Student: An arginine on a helix, with a lysine and a phenylalanine nearby, marks this site on 6,7-dimethyl-8-ribityllumazine synthase from Akkermansiaceae. The target sequence is: MSSARITIVASRYNEQYTDALIENCIQELDIIMPGTRIEIVRVPGAYEVPVAVKRSIVLADKQPRVVIALGVIIKGSTDHADLIGASVTHSLQQIALDTLVPVIHEVILVNDEKQAFARCIGSALNRGREAARAATAMLELIEQPK

The starting antibody Fv is: VH: EVKLEESGGGLVQPGGSMKLSCAASGFTYGPPIIDWVRQSPEKGLEWVAEIFYFRGKLAIHYAESVKGRFTVSRDDSKSSVYLQMNSLRAEDTGIYYCSGEELYYWGQGTLVTVSA VL: QVVLTQSPGIMSASPGEKVTITCSASSSVDFMYWFQQKPGTSPKLWIYSTSDLVSGVPARFRGSGSGTSYSLTISRMEAEDAATYYCQQDDGESITFGGGTKLEIK

Co-folded model of the target and the binder:
Amino acid sequence: MSSARITIVASRYNEQYTDALIENCIQELDIIMPGTRIEIVRVPGAYEVPVAVKRSIVLADKQPRVVIALGVIIKGSTDHADLIGASVTHSLQQIALDTLVPVIHEVILVNDEKQAFARCIGSALNRGREAARAATAMLELIEQPK
Amino acid sequence: EVKLEESGGGLVQPGGSMKLSCAASGFTYGPPIIDWVRQSPEKGLEWVAEIFYFRGKLAIHYAESVKGRFTVSRDDSKSSVYLQMNSLRAEDTGIYYCSGEELYYWGQGTLVTVSA
Amino acid sequence: QVVLTQSPGIMSASPGEKVTITCSASSSVDFMYWFQQKPGTSPKLWIYSTSDLVSGVPARFRGSGSGTSYSLTISRMEAEDAATYYCQQDDGESITFGGGTKLEIK
Repeated sequence: MSSARITIVASRYNEQYTDALIENCIQELDIIMPGTRIEIVRVPGAYEVPVAVKRSIVLADKQPRVVIALGVIIKGSTDHADLIGASVTHSLQQIALDTLVPVIHEVILVNDEKQAFARCIGSALNRGREAARAATAMLELIEQPK
Repeated sequence: EVKLEESGGGLVQPGGSMKLSCAASGFTYGPPIIDWVRQSPEKGLEWVAEIFYFRGKLAIHYAESVKGRFTVSRDDSKSSVYLQMNSLRAEDTGIYYCSGEELYYWGQGTLVTVSA
Repeated sequence: QVVLTQSPGIMSASPGEKVTITCSASSSVDFMYWFQQKPGTSPKLWIYSTSDLVSGVPARFRGSGSGTSYSLTISRMEAEDAATYYCQQDDGESITFGGGTKLEIK
């Protein structure tokens, strides 16, 4: 059997929004690539996402083709929001460059729950659905004959 | 498909009142965030009010220029949001839009003219 | 409330010219939004979260900035880009718009 084609690594913190990100991402993947195998890994917070992404690539018996990183950081809920966002962004980019496995970065930084709602639950600017579309685009790129 | 449709605009005298309606359909996840935004040649785009649910409770915000004169409400059973405008002034003249999901969706607008 | 000042108020550009529209905030904001509006139509969200293009917006558009200084750039002006552009912010209590920049084609 083939390995998991896509691994989703998602934080739990702000669960009502991160759960919606996951559900919207999966629903969009089902539309674009029906029957795709998806593995889901949950971690406590956004800061823990990069290590779980790296473990999912480096320590897996069967390496994923693409990893999708999901999370929600709300600035008003922590003094460290900007630092966490910057650290996660840098680390995820480095993991993708080091492993040549695409990592779709949708660990989002928002100002408040109204914005989190628009990005995670709303339809027009939904970052979970955007993550699925980006993952599909990268799968097409890496599966092209060279 | 999402649709927003404003109605209720027209001509009104200064000091008068008017109620606008926004029919907001096609939002499958539940009641959307709705904003009222108006536009005039002199002031351009001007946010008026916002209504949404925050942790199950209704949250409403108003622009300073309309506080105490305008009231927003919603009836989710009719998929509608309302803007009650009282003590209208000439500077309230403009096209009134309802907008959804962080100002992504827009109706066609309804014209409100406040003139003696 | 946060006041947004756009510059210039009106400008013209020839096809192929680079266009830069600026938006200055009276206090620091975290994200800037941009709208395009053509006569007789409703405004359209064009750029959100400072630099993210709405689906279908041409790649020649770019949003940038931070703090109190933001810009919308068109790398190569096209006739269809003639419109009025508004910046917008939301600080969680109130939403404010810039006064608009009317961009005309020469």

Tutor: Those are Arg119, Lys114 and Phe117, and a loop from Gly122 to Leu125 lies beside them. Numbering is sequential along each chain, and residues without a chain label are the target's. Every structure and binding change here is a computational prediction, not an observation.

Student: What does heavy-chain P32A do to affinity?

Tutor: It raises predicted affinity and is carried forward. The proline in CDR-H1 has no steady contact, whereas alanine rests against Phe117. Heavy-chain Phe52 and Phe54 also reach that ring, although heavy-chain Arg55 loses its salt bridge to Glu113. Better nonpolar cover for Phe117 probably explains the gain.

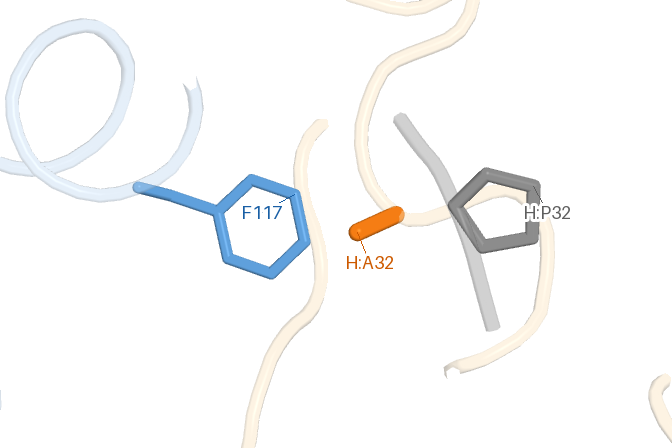
Heavy-chain P32A beside Phe117, with the old side chain gray, the new one orange and target residues blue. The close-ups each come from a single predicted structure, whose polar contacts are dashed; the text goes by what most predictions agree on, which may be fewer bonds.

Student: Does heavy-chain I33L reduce binding?

Tutor: No, predicted binding holds. Isoleucine touches Lys114, Phe117 and Ala118, while leucine keeps only Lys114, so the other contacts seem dispensable. The best design so far stays as it is.

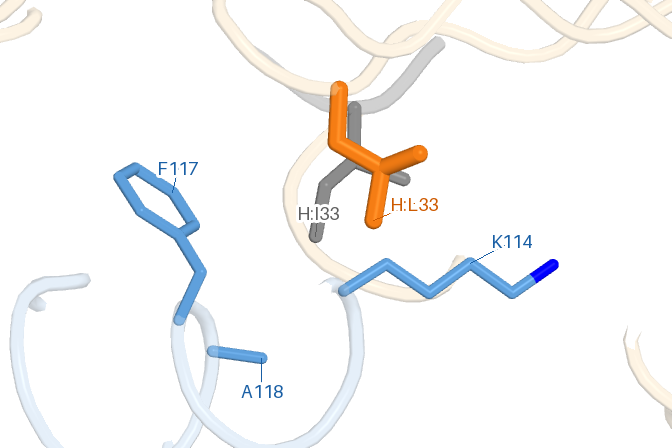
Heavy-chain I33L with Lys114, Phe117 and Ala118.

Student: Predict the effect of heavy-chain Y104I/Y105S with light-chain F31Y on complex formation.

Tutor: It is predicted to be strongly disfavoured. In CDR-H3, isoleucine still meets Ala124 and Leu125, but serine loses the tyrosine's hydrogen bond to Ser123 and contact with Ala124. Heavy-chain Glu101 also lets go of that loop's backbone. The new light-chain tyrosine bonds to the Leu109 backbone, apparently too little to compensate.

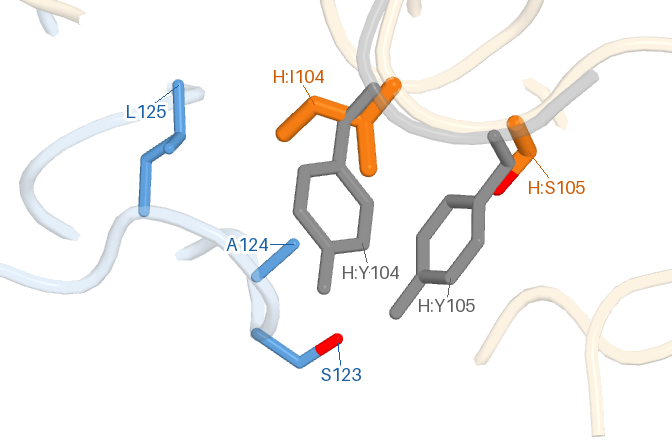
Heavy-chain Y104I/Y105S with Ser123, Ala124 and Leu125.

Student: Suppose someone swaps in heavy-chain T28P/I33L with light-chain F31E. Is that an upgrade?

Tutor: Yes, a predicted upgrade, and all three are kept. In CDR-L1, a phenylalanine that only grazes the target becomes a glutamate hydrogen-bonded to Gln115. Heavy-chain position 28 makes no steady contact either way, and I33L alone is neutral. The glutamate is thus a plausible cause, though this step doesn't isolate it.

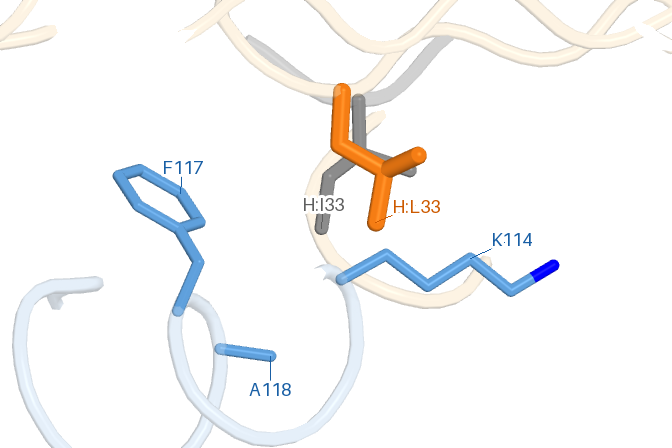
Heavy-chain I33L with Lys114, Phe117 and Ala118.

Student: Imagine the best design so far with heavy-chain Y29F/Y104F/Y105H. How does its affinity compare?

Tutor: It is predicted to be much lower. Position 29 loses Ile121, and histidine at 105 gives up the Ser123 hydrogen bond and only brushes Ala124. Phenylalanine at 104 keeps Ala124 and adds Leu125, but heavy-chain Ala32 and Phe52 leave Phe117. The cost may be spread across both patches.

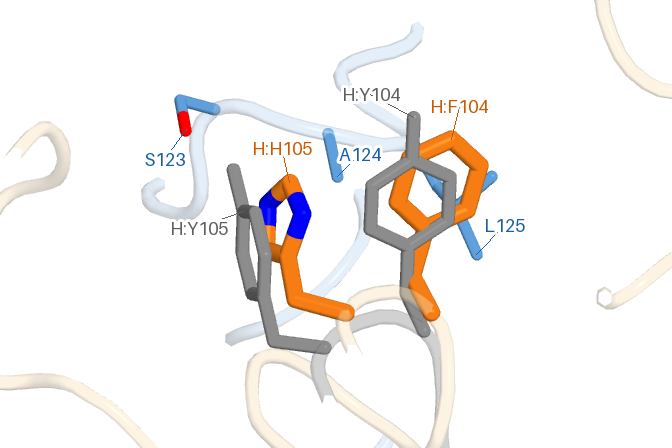
Heavy-chain Y104F/Y105H with Ser123, Ala124 and Leu125.

Student: Would light-chain E93K disrupt binding?

Tutor: No, modelled binding looks undisturbed. Neither side chain at this CDR-L3 position makes steady contact, which probably explains why reversing the charge matters so little. It isn't kept.

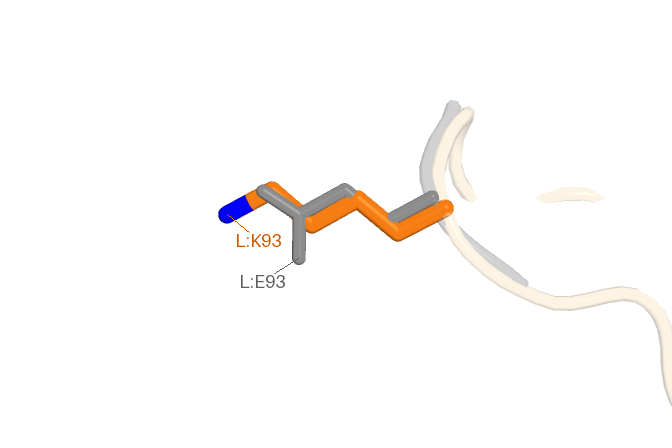
Light-chain E93K, with no target residue close enough to draw.

Student: What happens to affinity with heavy-chain Y29P/F52Q/K57R/E102P?

Tutor: Predicted affinity falls sharply. Arginine preserves the lysine's salt bridge to Glu113, but proline at 29 loses Ile121, and glutamine gives up the aromatic ring's contacts with Glu113 and Phe117. Proline at 102 touches Lys114 yet cannot replace the glutamate's bonds to Gln115 and Arg119. Any of these losses could contribute.

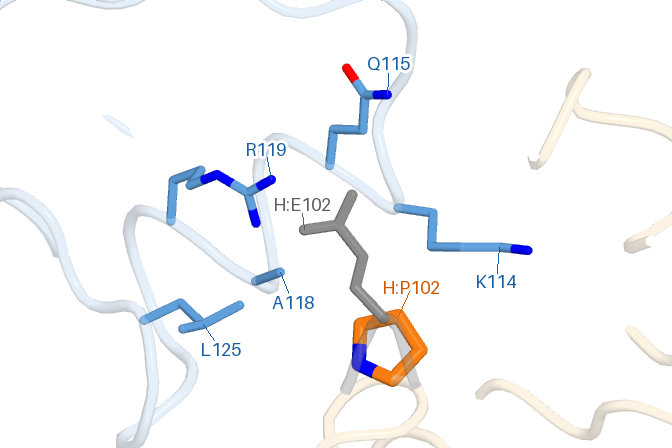
Heavy-chain E102P with Lys114, Gln115, Ala118, Arg119 and Leu125.

Student: Does heavy-chain L33I/E101S with light-chain Y33H reduce binding?

Tutor: Yes, greatly, in the prediction. Isoleucine regains Phe117, but that exchange is neutral on its own earlier. Serine seems too short to reproduce the glutamate's hydrogen bonds to the backbone of Ser123 and Ala124, and histidine loses the tyrosine's bonds to Gln115 and Arg119. These polar losses are the likelier causes.

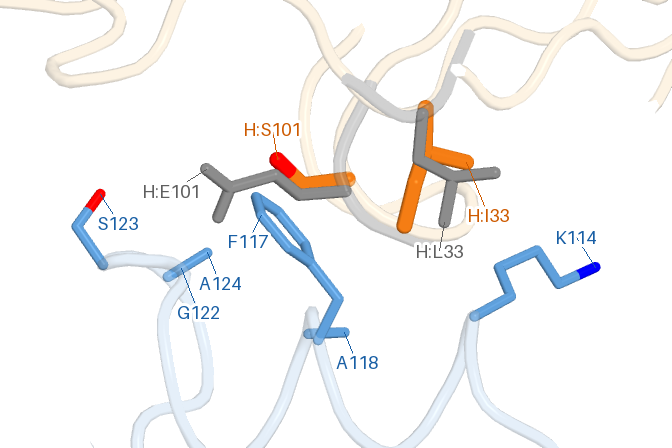
Heavy-chain L33I/E101S with Lys114, Phe117, Ala118 and the Gly122 to Ala124 stretch.

Student: How should heavy-chain Y29I with light-chain E31G/Y33I/D90N affect complex formation?

Tutor: The complex is predicted to be heavily disfavoured. The heavy-chain isoleucine trades Ile121 for Phe117. On the light chain, positions 31 and 33 lose their hydrogen bonds to Gln115, and 33 also releases Arg119. Asparagine at 90 gains a backbone hydrogen bond with Asn111 but loses the Lys114 salt bridge. Stripping partners from this positively charged surface is probably costly.

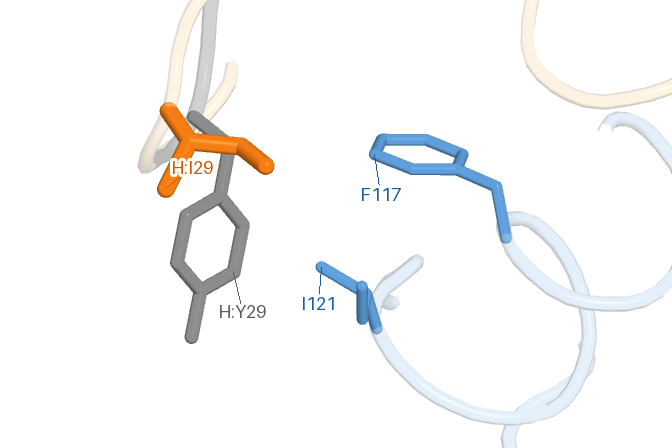
Heavy-chain Y29I with Phe117 and Ile121.

Student: Suppose heavy-chain R55G goes in. Is that an upgrade?

Tutor: No, the prediction is more of a wash. This CDR-H2 arginine only skims Gln16, so there seems little to lose. Glycine makes no contact, while heavy-chain Phe54 picks up Tyr17. The best design so far is unchanged.

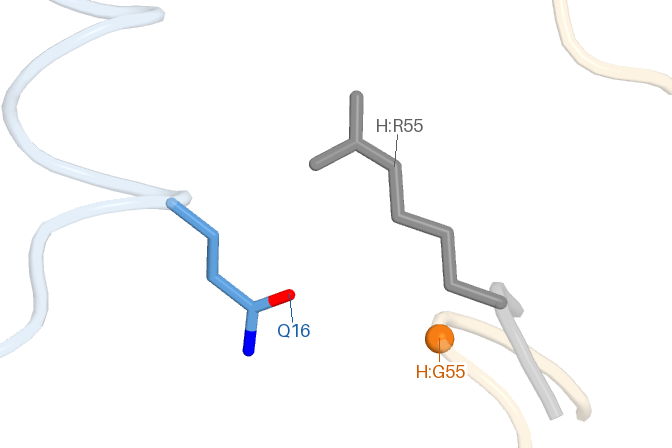
Heavy-chain R55G near Gln16.

Student: Picture a version differing only by heavy-chain I34M/Y53D/R55G and light-chain Y48W. How does its affinity compare?

Tutor: Predicted affinity is higher, and all four are carried forward. The light-chain framework tyrosine touches Arg119 and Leu125 and hydrogen-bonds to Arg127. Tryptophan gives up that bond but spreads its larger ring over all three and Glu130. Light-chain Ser49 switches from Arg119 to Arg127, and light-chain Glu31 forms a salt bridge with Arg119. None of the new heavy-chain residues makes steady contact, so tryptophan is the likeliest contributor, though it isn't tested alone.

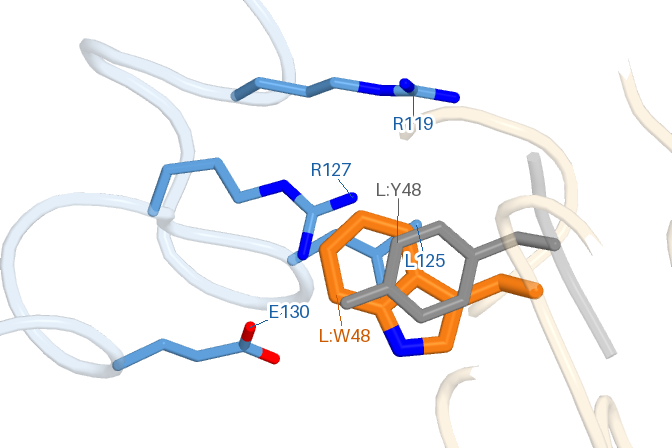
Light-chain Y48W with Arg119, Leu125, Arg127 and Glu130.

Student: Would light-chain E31F disrupt binding?

Tutor: Yes, predicted binding weakens. Restoring phenylalanine exchanges the Arg119 salt bridge for glancing contacts with Leu109, Asn111 and Gln115. This lone substitution supports the earlier suspicion that an acid suits the position better than a nonpolar ring.

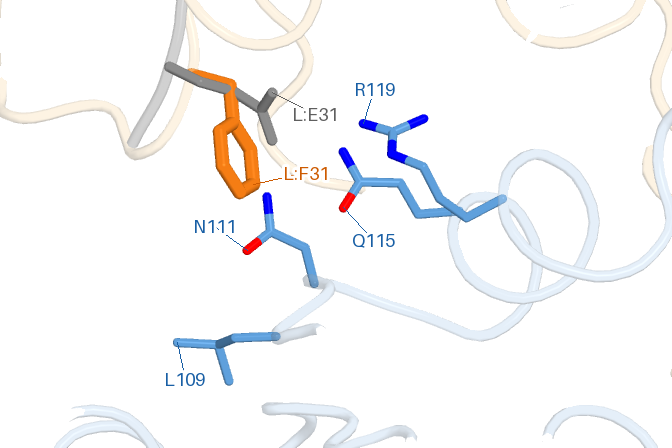
Light-chain E31F with Leu109, Asn111, Gln115 and Arg119.

Student: What does heavy-chain Y29F/E102N with light-chain G92S do to affinity?

Tutor: It reduces predicted affinity. Phenylalanine keeps Ile121 but loses Phe117. The shorter, neutral asparagine forfeits the Arg119 salt bridge and close contact with Ala118 and Leu125. Serine adds a hydrogen bond to Asp112, which apparently cannot offset the heavy-chain changes.

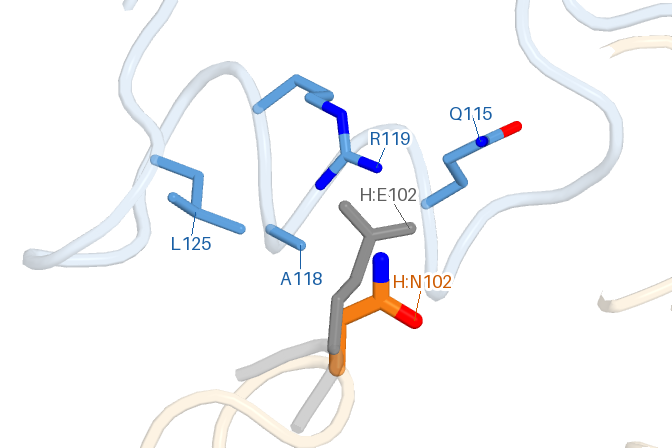
Heavy-chain E102N with Gln115, Ala118, Arg119 and Leu125.

Student: Does heavy-chain Y104I reduce binding?

Tutor: Yes, the predicted loss is large, and the contacts don't explain it well. Both side chains touch Ala124. Heavy-chain Glu102 loses Leu125, while heavy-chain Glu101 gains a bond to Ser123. Perhaps tyrosine supports the shape of CDR-H3. This substitution may also account for some of the earlier drop with Y104I/Y105S.

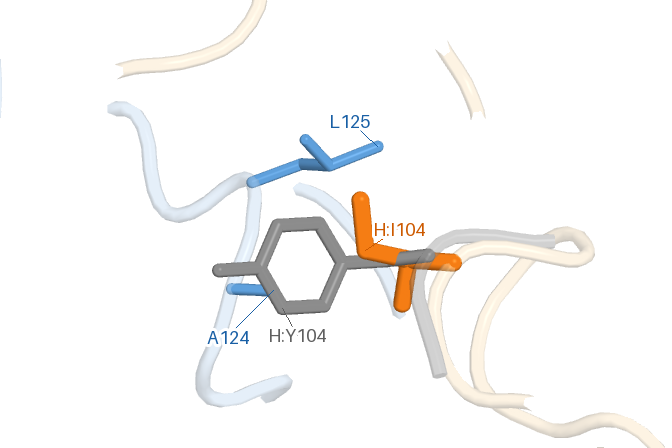
Heavy-chain Y104I with Ala124 and Leu125.

Student: Predict how complex formation responds to heavy-chain E102Y/Y105M with light-chain E31N/W48T.

Tutor: It is predicted to be far less favourable. Both glutamates lose their salt bridges to Arg119, methionine cannot keep the Ser123 hydrogen bond, and threonine lacks tryptophan's broad surface. New hydrogen bonds, from the tyrosine to Gln115 and the threonine to Arg119, seem poor compensation.

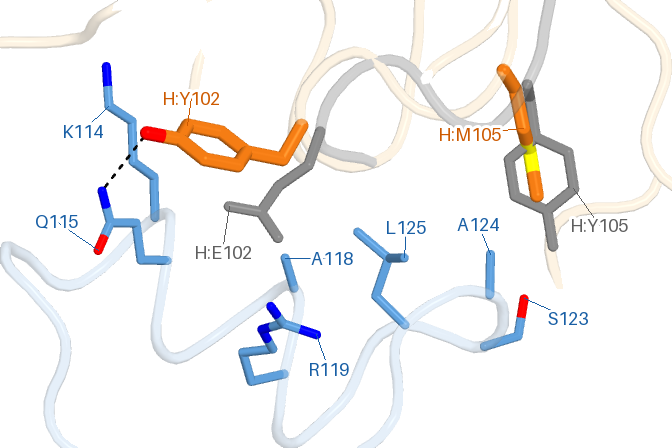
Heavy-chain E102Y/Y105M with Lys114, Gln115, Ala118, Arg119 and the Ser123 to Leu125 stretch.

Student: Suppose someone tries heavy-chain E50G/Y104N/Y105R. Would that be an upgrade?

Tutor: No, a large predicted downgrade. Glycine removes a salt bridge to Lys114. Asparagine still touches Ala124, and arginine keeps a hydrogen bond to Ser123 but loses Ala124. The missing charge pair and the missing aromatic rings could each be responsible.

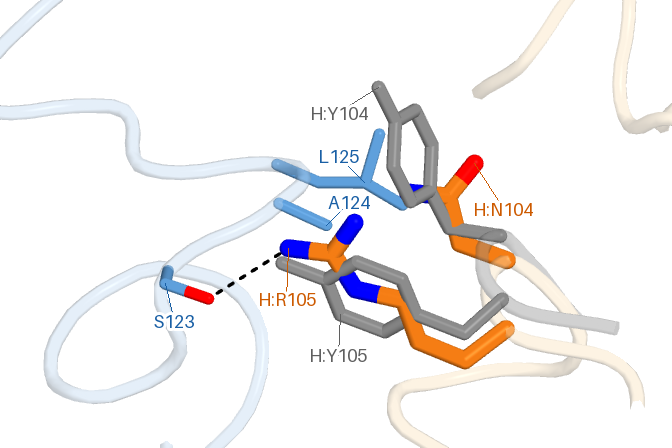
Heavy-chain Y104N/Y105R with Ser123, Ala124 and Leu125.

Student: Which design comes out best overall?

Tutor: The one carrying heavy-chain T28P/P32A/I33L/I34M/Y53D/R55G and light-chain F31E/Y48W. It is predicted to bind far better than the start, with a confidently modelled interface. Its sequence is: VH: EVKLEESGGGLVQPGGSMKLSCAASGFPYGPALMDWVRQSPEKGLEWVAEIFDFGGKLAIHYAESVKGRFTVSRDDSKSSVYLQMNSLRAEDTGIYYCSGEELYYWGQGTLVTVSA VL: QVVLTQSPGIMSASPGEKVTITCSASSSVDEMYWFQQKPGTSPKLWIWSTSDLVSGVPARFRGSGSGTSYSLTISRMEAEDAATYYCQQDDGESITFGGGTKLEIK

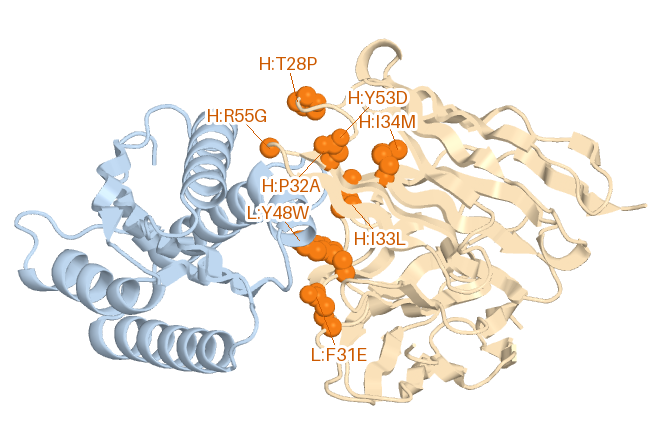
The final complex, with the target pale blue, the binder pale orange and side chains that differ from the start as orange spheres.

Student: So what does this target want from a binder?

Tutor: The predictions favour acids facing its positive charges: light-chain Glu31 and heavy-chain Glu102 at Arg119, helped by a hydrogen bond from light-chain Tyr33, and heavy-chain Glu50 and light-chain Asp90 at Lys114. Around Phe117 and Ile121 they favour nonpolar cover from a small heavy-chain Ala32 and the rings of heavy-chain Tyr29, Phe52 and Phe54. The Gly122 to Leu125 loop suits heavy-chain Glu101 bonding to its backbone, with heavy-chain Tyr104 and Tyr105 alongside. A broad aromatic such as light-chain Trp48 fits over Leu125 and Arg127.

Single substitutions directly support heavy-chain Ala32, heavy-chain Tyr104 and light-chain Glu31, while the rest is inferred from contacts and combined changes. Heavy-chain positions 33 and 55 and light-chain position 93 tolerate the swaps tried. The predictions argue against neutralising those acids or replacing the CDR-H3 tyrosines, even when the replacement appears to keep the same contacts.